A tryptophan sits in a loop of this target, between a proline and a methionine, offering a broad, flat ring for a binder to lean against. The protein is a LytR/AlgR family response regulator transcription factor from Maribacter, possibly just one domain of it. Beside the loop, helices present a largely hydrophobic surface with aspartates at its edge.

The target sequence: MKIDLVIVDDSTLWLSIAEKLAKAHPQVESVATFTDAMDAWIYLQVNSANVLMTDIEMPWMNGLSFLSMFGQKIHVISTSTKIGFKPLTAERGSIEFLSKPFSKVAFNQALEKVHKLIAHPQLT

The starting design, a 66-residue minibinder: NPLPGETEAEYRERYKRKFEAKFERKLREFKRMAKNTKSEETKRRILDLIPGLIPFFEFMRAANDN

Computed backbone of the complex, before any changes:
């Protein structure tokens, strides 16, 4: 089973980088990108996605609250410039954390980790 | 993205206004699409989004304004 990825980040630069890396990844079937949580939320109500990659540091937007809305419904990778968010995102059900700036290697490793969970859901 | 010379508080406020304006625009668009579609299945799917969008918006507003 391949990854259908939604990426949310208010930085158009980071979003473009993440989109390019995701589209190059062999286990990624589809990529949809959003600069705001409302468009991402609407998309997720009507589309089948199994991975959300979301920025925690969106302005005015409490990224931890946004993350909490998905709970156990979808595999979440959290991104942030602040490593201190890692344990907070894990508490809210995020299964992986990418510290910005991230390398291609770190990005691919995060996707491989999530792909393993998708491929072997009974082992989680 | 912040504008040149924009403070964090100003960027935060502009982002909030953009989020609120988008909510109003999406509500209008969903109502127009539901009114104009001839497919009852499509109309039902559109109308199912409206009850979810309002609580999503209110939750995010409340969570972020405190």
């Amino acid at each position: 089973m391949k990854i259908d990825l939604v990426i949310v980040d208010d930085s158009t630069l980071w979003l473009s980088i993440a989109e390019k890396l995701a589209k190059a990844h062999p286990q990624v079937e589809s990529v949809a990108t959003f600069t705001d949580a409302m468009d991402a939320w609407i998309y997720l109500q009507v589309n089948s996605a199994n991975v959300l990659m979301t920025d925690i540091e969106m302005p005015w937007m409490n990224g931890l609250s946004f993350l909490s809305m998905f709970g156990q419904k979808i595999h979440v990778i959290s991104t942030s410039t602040k490593i201190g968010f890692k344990p907070l995102t894990a508490e809210r059900g995020s299964i992986e954390f990418l510290s910005k700036p991230f390398s291609k290697v770190a990005f691919n490793q995060a996707l491989e980790k999530v792909h393993k969970l998708i491929a072997h859901p009974q082992l989680t | 993205n912040p504008l040149p010379g924009e403070t964090e508080a100003e960027y935060r406020e502009r982002y909030k206004r953009k989020f609120e304006a988008k909510f109003e625009r999406k509500l209008r668009e969903f109502k127009r699409m539901a009114k104009n579609t001839k497919s009852e299945e499509t109309k039902r799917r559109i109308l199912d989004l409206i009850p979810g969008l309002i609580p999503f918006f209110e939750f995010m507003r409340a969570a972020n304004d405190n």

Every structure and binding effect here, however plausible, is a prediction rather than a measurement.

That tryptophan is the target's Trp60. The binder's first helix meets it with Tyr15, Lys16 and Phe19, and reaches the target's Asp36 and Asp39 with Lys22. The second helix lays Leu53, Phe56, Phe59 and Met60 across a patch that includes the target's Met38, Trp41, Ile42, Phe66 and Met69. All mutations are in the binder, and each variant is built on the best design so far and compared with it.

The first variant, with tyrosine in place of Phe30 and threonine in place of Asn64, is predicted to associate less readily than the starting design. Phe30 originally rests on the target's Ile42, and Asn64 on its Trp60, but the variant has no reliable placement. An added hydroxyl beside a greasy residue could be the trouble, as could a branched threonine in a helix.

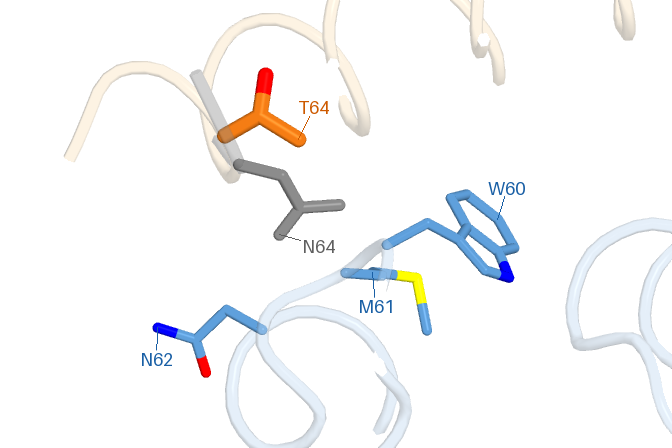
Threonine in place of Asn64 near the target's Trp60, Met61 and Asn62, with the old side chain gray, the new one orange and target residues blue. The close-ups each come from a single predicted structure, whose polar contacts are dashed; some don't hold up in repeat predictions, and the text doesn't count them.

With arginine in place of Tyr15 and glutamine in place of Lys22, the modelled complex seems more loosely bound. Tyr15 had covered the target's Pro59 and Trp60, while Lys22 formed salt bridges with its Asp36 and Asp39. The new pose is uncertain, but neutral glutamine cannot make salt bridges and arginine lacks tyrosine's aromatic ring, so both may contribute.

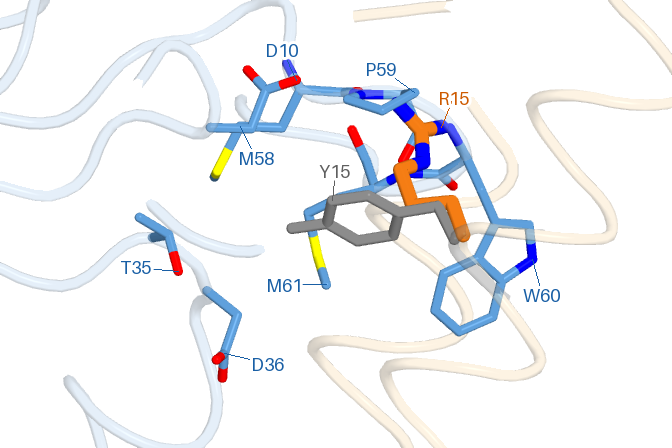
Arginine in place of Tyr15, overlaid on the earlier pose near the target's Pro59, Trp60 and Met61.

When it comes to isoleucine in place of both Phe30 and Met60, predicted binding gets worse. No clear pose emerges to replace the contacts of Phe30 with the target's Ile42, or of Met60 with its Met61 and Phe66. Both positions stay hydrophobic, which suggests that shape or reach matters at one or both.

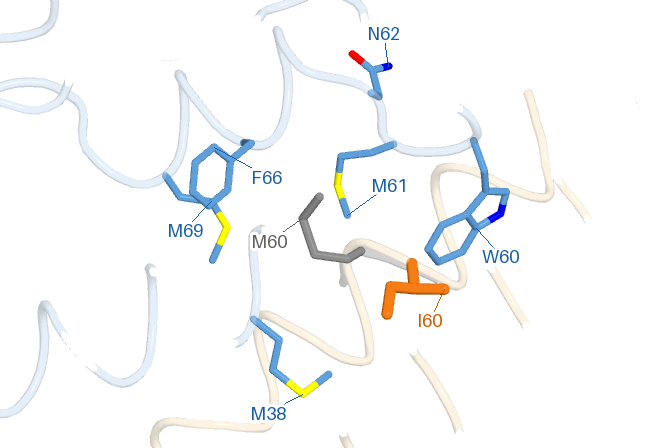
Isoleucine in place of Met60, overlaid on the earlier pose near the target's Met61, Phe66 and Met69.

A variant with alanine in place of Gly52 and phenylalanine in place of Leu53 is expected to associate far more readily. Glycine only grazed the target's Trp41, whereas alanine sets a methyl group against it and generally suits a helix better. Phe53 meets the same target residues as leucine, Met38, Trp41 and Ile42, but its larger ring may fill the space more completely. Elsewhere, the binder's Asn1 gains hydrogen bonds to the target's Asp10 and Thr12. The credit cannot be divided from this variant alone, and both mutations are carried forward.

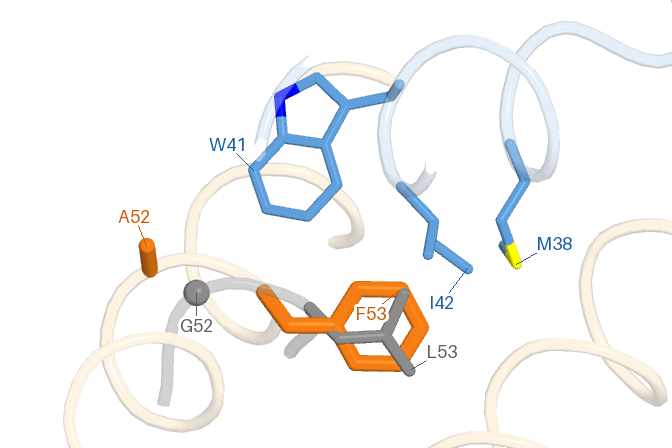
Phenylalanine in place of Leu53 and alanine in place of Gly52, beside the target's Met38, Trp41 and Ile42.

With proline in place of Asn1 and leucine in place of Phe53, the predicted complex seems much more loosely bound. Its arrangement is too uncertain to read. Proline lacks the polar side chain that Asn1 offered the target's Thr12, and leucine brings less surface to its Met38, Trp41 and Ile42, so either could be costly.

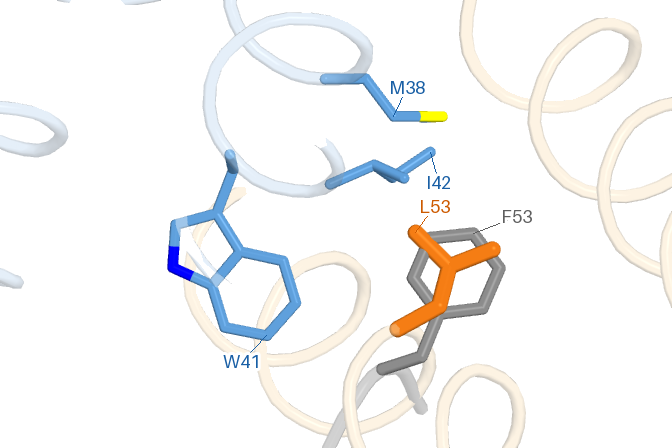
Leucine in place of Phe53, with the target's Met38, Trp41 and Ile42.

As for glutamate in place of Asn1, computed binding gets worse. The hydrogen bonds to the target's Asp10 and Thr12 give way to a glancing touch. A negative charge may also be unwelcome so near an aspartate.

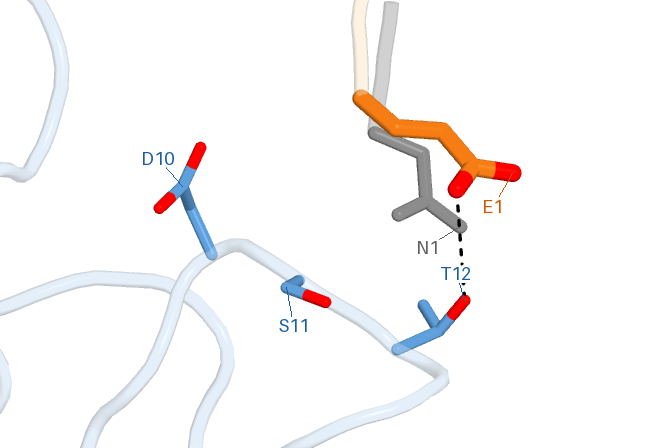
Glutamate in place of Asn1, near the target's Asp10, Ser11 and Thr12.

The variant with alanine in place of Asn1 is predicted to associate less readily. Alanine makes no lasting contact with the target, and the binder's Met60 slips off the target's Ser65 and Met69. The binder's Asn64 gains a hydrogen bond to the target's Trp60 backbone, apparently too little to compensate.

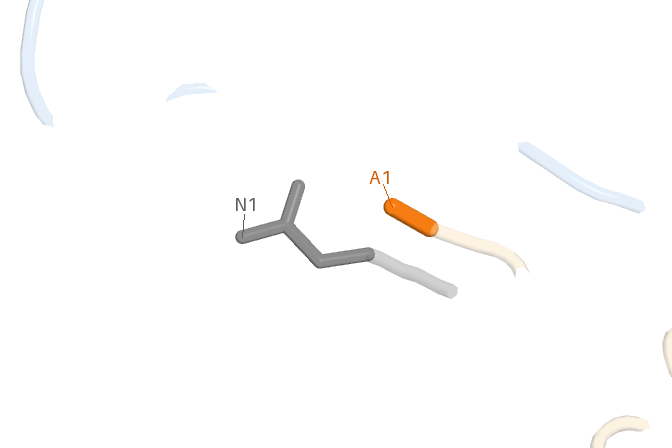
Alanine in place of Asn1, with the old binder overlaid on the new pose and no target residue close enough to draw.

With glycine in place of Asn1 and phenylalanine in place of Tyr11, the modelled complex seems about as tightly bound. Gly1 lets go of the target. Phe11 still lies on the target's Pro59 but lacks the hydroxyl that bonded to its Asp10, and Asn64 again finds the Trp60 backbone. The lost hydrogen bonds look dispensable in this combination, though one mutation may be offsetting the other. Neither is kept.

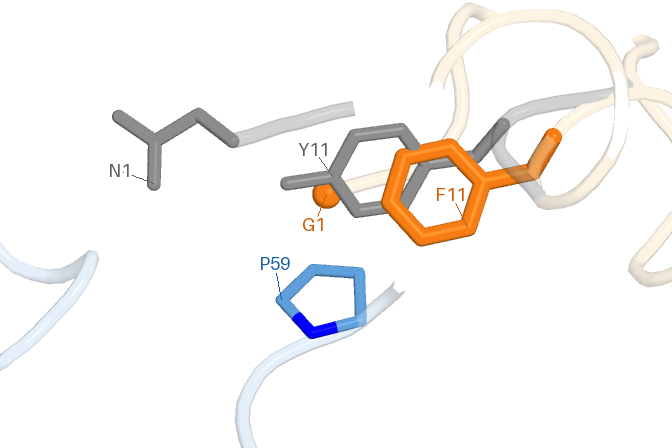
Glycine in place of Asn1 and phenylalanine in place of Tyr11, with the old binder overlaid on the new pose and the target's Pro59 drawn.

Now, when it comes to arginine in place of Tyr11, predicted binding gets better. Arginine only brushes the target's Pro59 and gives up tyrosine's hydrogen bond to its Asp10. The binder's Asn1 loses its hydrogen bonds too, while Asn64 gains the one to the target's Trp60 backbone. These contacts do not readily explain the gain, although a positive charge may suit the acidic neighborhood. Arg11 is carried forward.

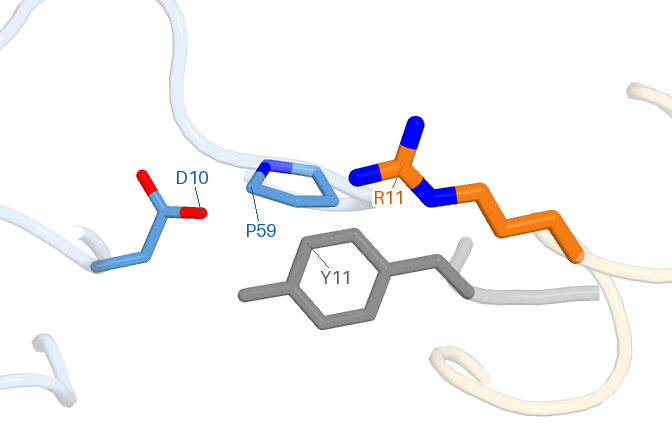
Arginine in place of Tyr11, near the target's Asp10 and Pro59.

A variant with proline in place of Lys26 and leucine in place of Phe59 is expected to associate far less readily. Lys26 had touched the target's Ile42, and Phe59 its Ser65 and Met69; now no dependable pose is found. Proline cannot donate the backbone hydrogen bond that the middle of a helix needs, making it a natural suspect, but the smaller side chain at 59 may hurt too.

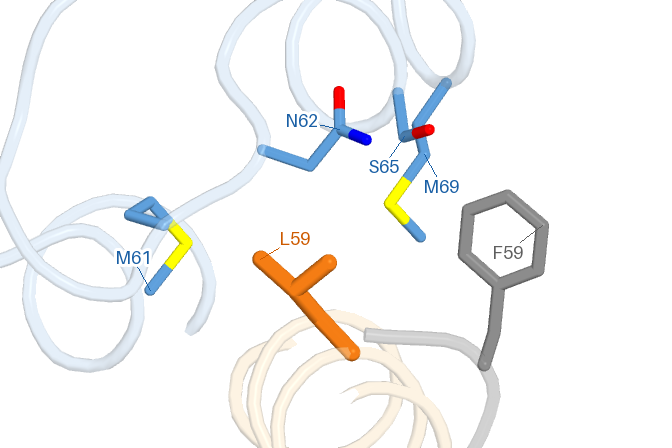
Leucine in place of Phe59, overlaid on the earlier pose near the target's Asn62, Ser65 and Met69.

With methionine in place of Asn1 and glutamate in place of Pro51, the predicted complex seems more tightly bound. Neither position holds a steady contact with the target before or after, and the binder's Phe23 leaves the target's Met38, so contacts offer no explanation. Removing a proline may steady the second helix just ahead of Ala52 and Phe53, but that mutation is not tested alone. Both join the best design so far.

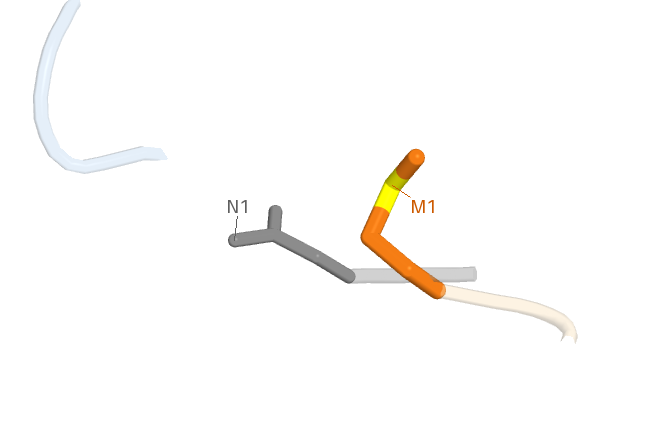
Methionine in place of Asn1, with no target residue near enough to draw.

For histidine in place of Tyr15 and proline in place of Glu40, computed binding stays about where it was. Histidine lies against the target's Pro59 and Trp60 as tyrosine did, suggesting that a smaller ring can serve. Position 40 stays clear of the target and probably lies near the start of the second helix, where proline is easier to accommodate. Neither mutation is adopted.

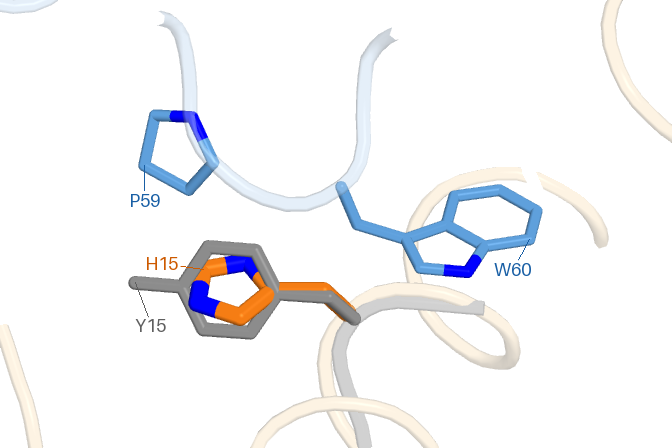
Histidine in place of Tyr15, beside the target's Pro59 and Trp60.

The variant with only leucine in place of Phe53 is predicted to associate less readily. Leucine still reaches the target's Met38, Trp41 and Ile42, but the binder's Leu49 loses the target's Trp41, and Lys22 loses its salt bridge to Asp36. This isolates a benefit of phenylalanine, whose bulk may help seat the surrounding interface.

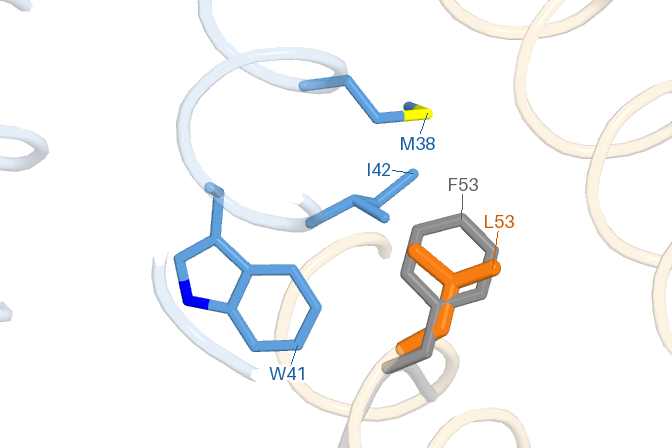
Leucine in place of Phe53, facing the target's Met38, Trp41 and Ile42.

With leucine in place of Phe53 and serine in place of Asn64, the modelled complex seems about as tightly bound as the best design so far. Leu53 keeps the same neighbors. Ser64 gives up hydrogen bonding to the target's Trp60 but retains it to the Asn62 backbone, while the binder's Arg11 gains a salt bridge, and Tyr15 a hydrogen bond, to the target's Asp10. Since leucine alone is unfavorable, serine appears to compensate, perhaps through this shift. The pair is not kept.

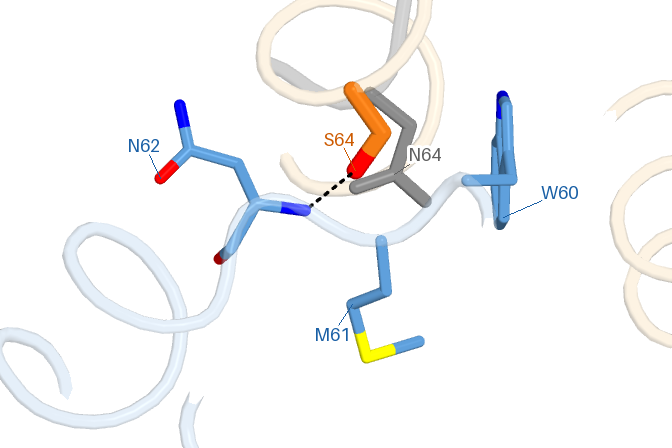
Serine in place of Asn64, near the target's Trp60, Met61 and Asn62.

Turning to histidine in place of Tyr15 with leucine in place of Glu41, predicted binding is essentially unchanged. His15 again preserves the contact with the target's Pro59 and Trp60, and the binder's position 41 has no regular partner with either side chain. The best design so far stands.

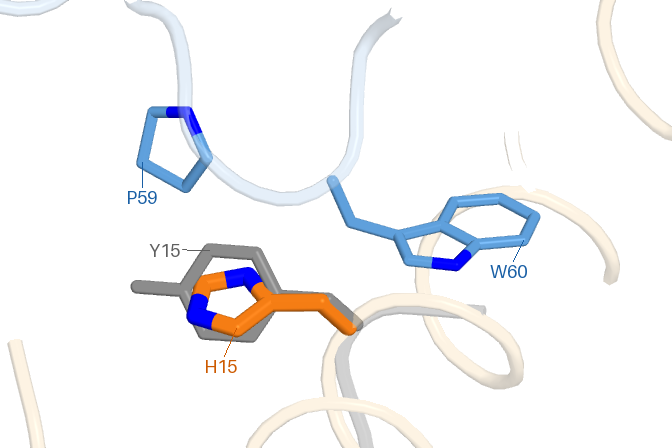
Histidine in place of Tyr15, against the target's Pro59 and Trp60.

A variant with leucine in place of Ala52 and tryptophan in place of Met60 is expected to associate far less readily. Leu52 still touches the target's Trp41. The new tryptophan, however, abandons the target's Ser65, Phe66 and Met69, touching its Met61 and hydrogen bonding to its Trp60 backbone instead. The binder's Arg12 and Lys16 lose their hold on that loop. Too much bulk is a plausible cause, at either position or both.

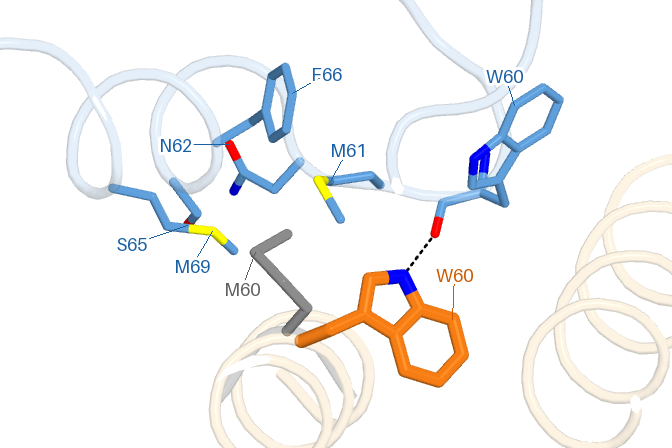
Tryptophan in place of Met60, among the target's Trp60, Met61, Ser65, Phe66 and Met69.

The best design overall carries Met1, Arg11, Glu51, Ala52 and Phe53. It is predicted to bind far better than the starting design, with a confidently modelled interface.

Its sequence: MPLPGETEAERRERYKRKFEAKFERKLREFKRMAKNTKSEETKRRILDLIEAFIPFFEFMRAANDN

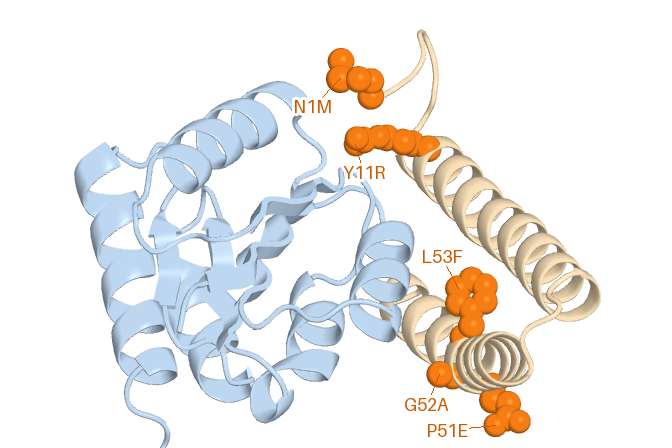
The whole final complex, with the target pale blue, the binder pale orange and side chains that differ from the start as orange spheres.

The predictions favor a binder that covers the target's Met38, Trp41 and Ile42 with hydrophobic side chains: phenylalanine at 53, a small alanine at 52, and support from Phe30, Leu49 and Phe56. Toward the target's Ser65, Phe66 and Met69, they favor keeping Phe59 and a flexible Met60, although replacements there were only tried alongside other mutations.

Around the target's Trp60, the modelled interface uses Phe19, a ring at 15 (tyrosine or histidine) and a small polar residue at 64 that can hydrogen bond to the loop's backbone. Positive charge appears to suit the acidic edge, with Lys22 facing the target's Asp36 and Asp39 and arginine preferred over tyrosine at 11. Hydrogen bonds from the binder's first residue are not required in the best design.

The clearest thing to avoid is leucine at 53 without a compensating change. Paired mutations also suggest caution with mid-helix prolines, loss of the charge at 22, branched or bulky residues at 60, and extra bulk at 52.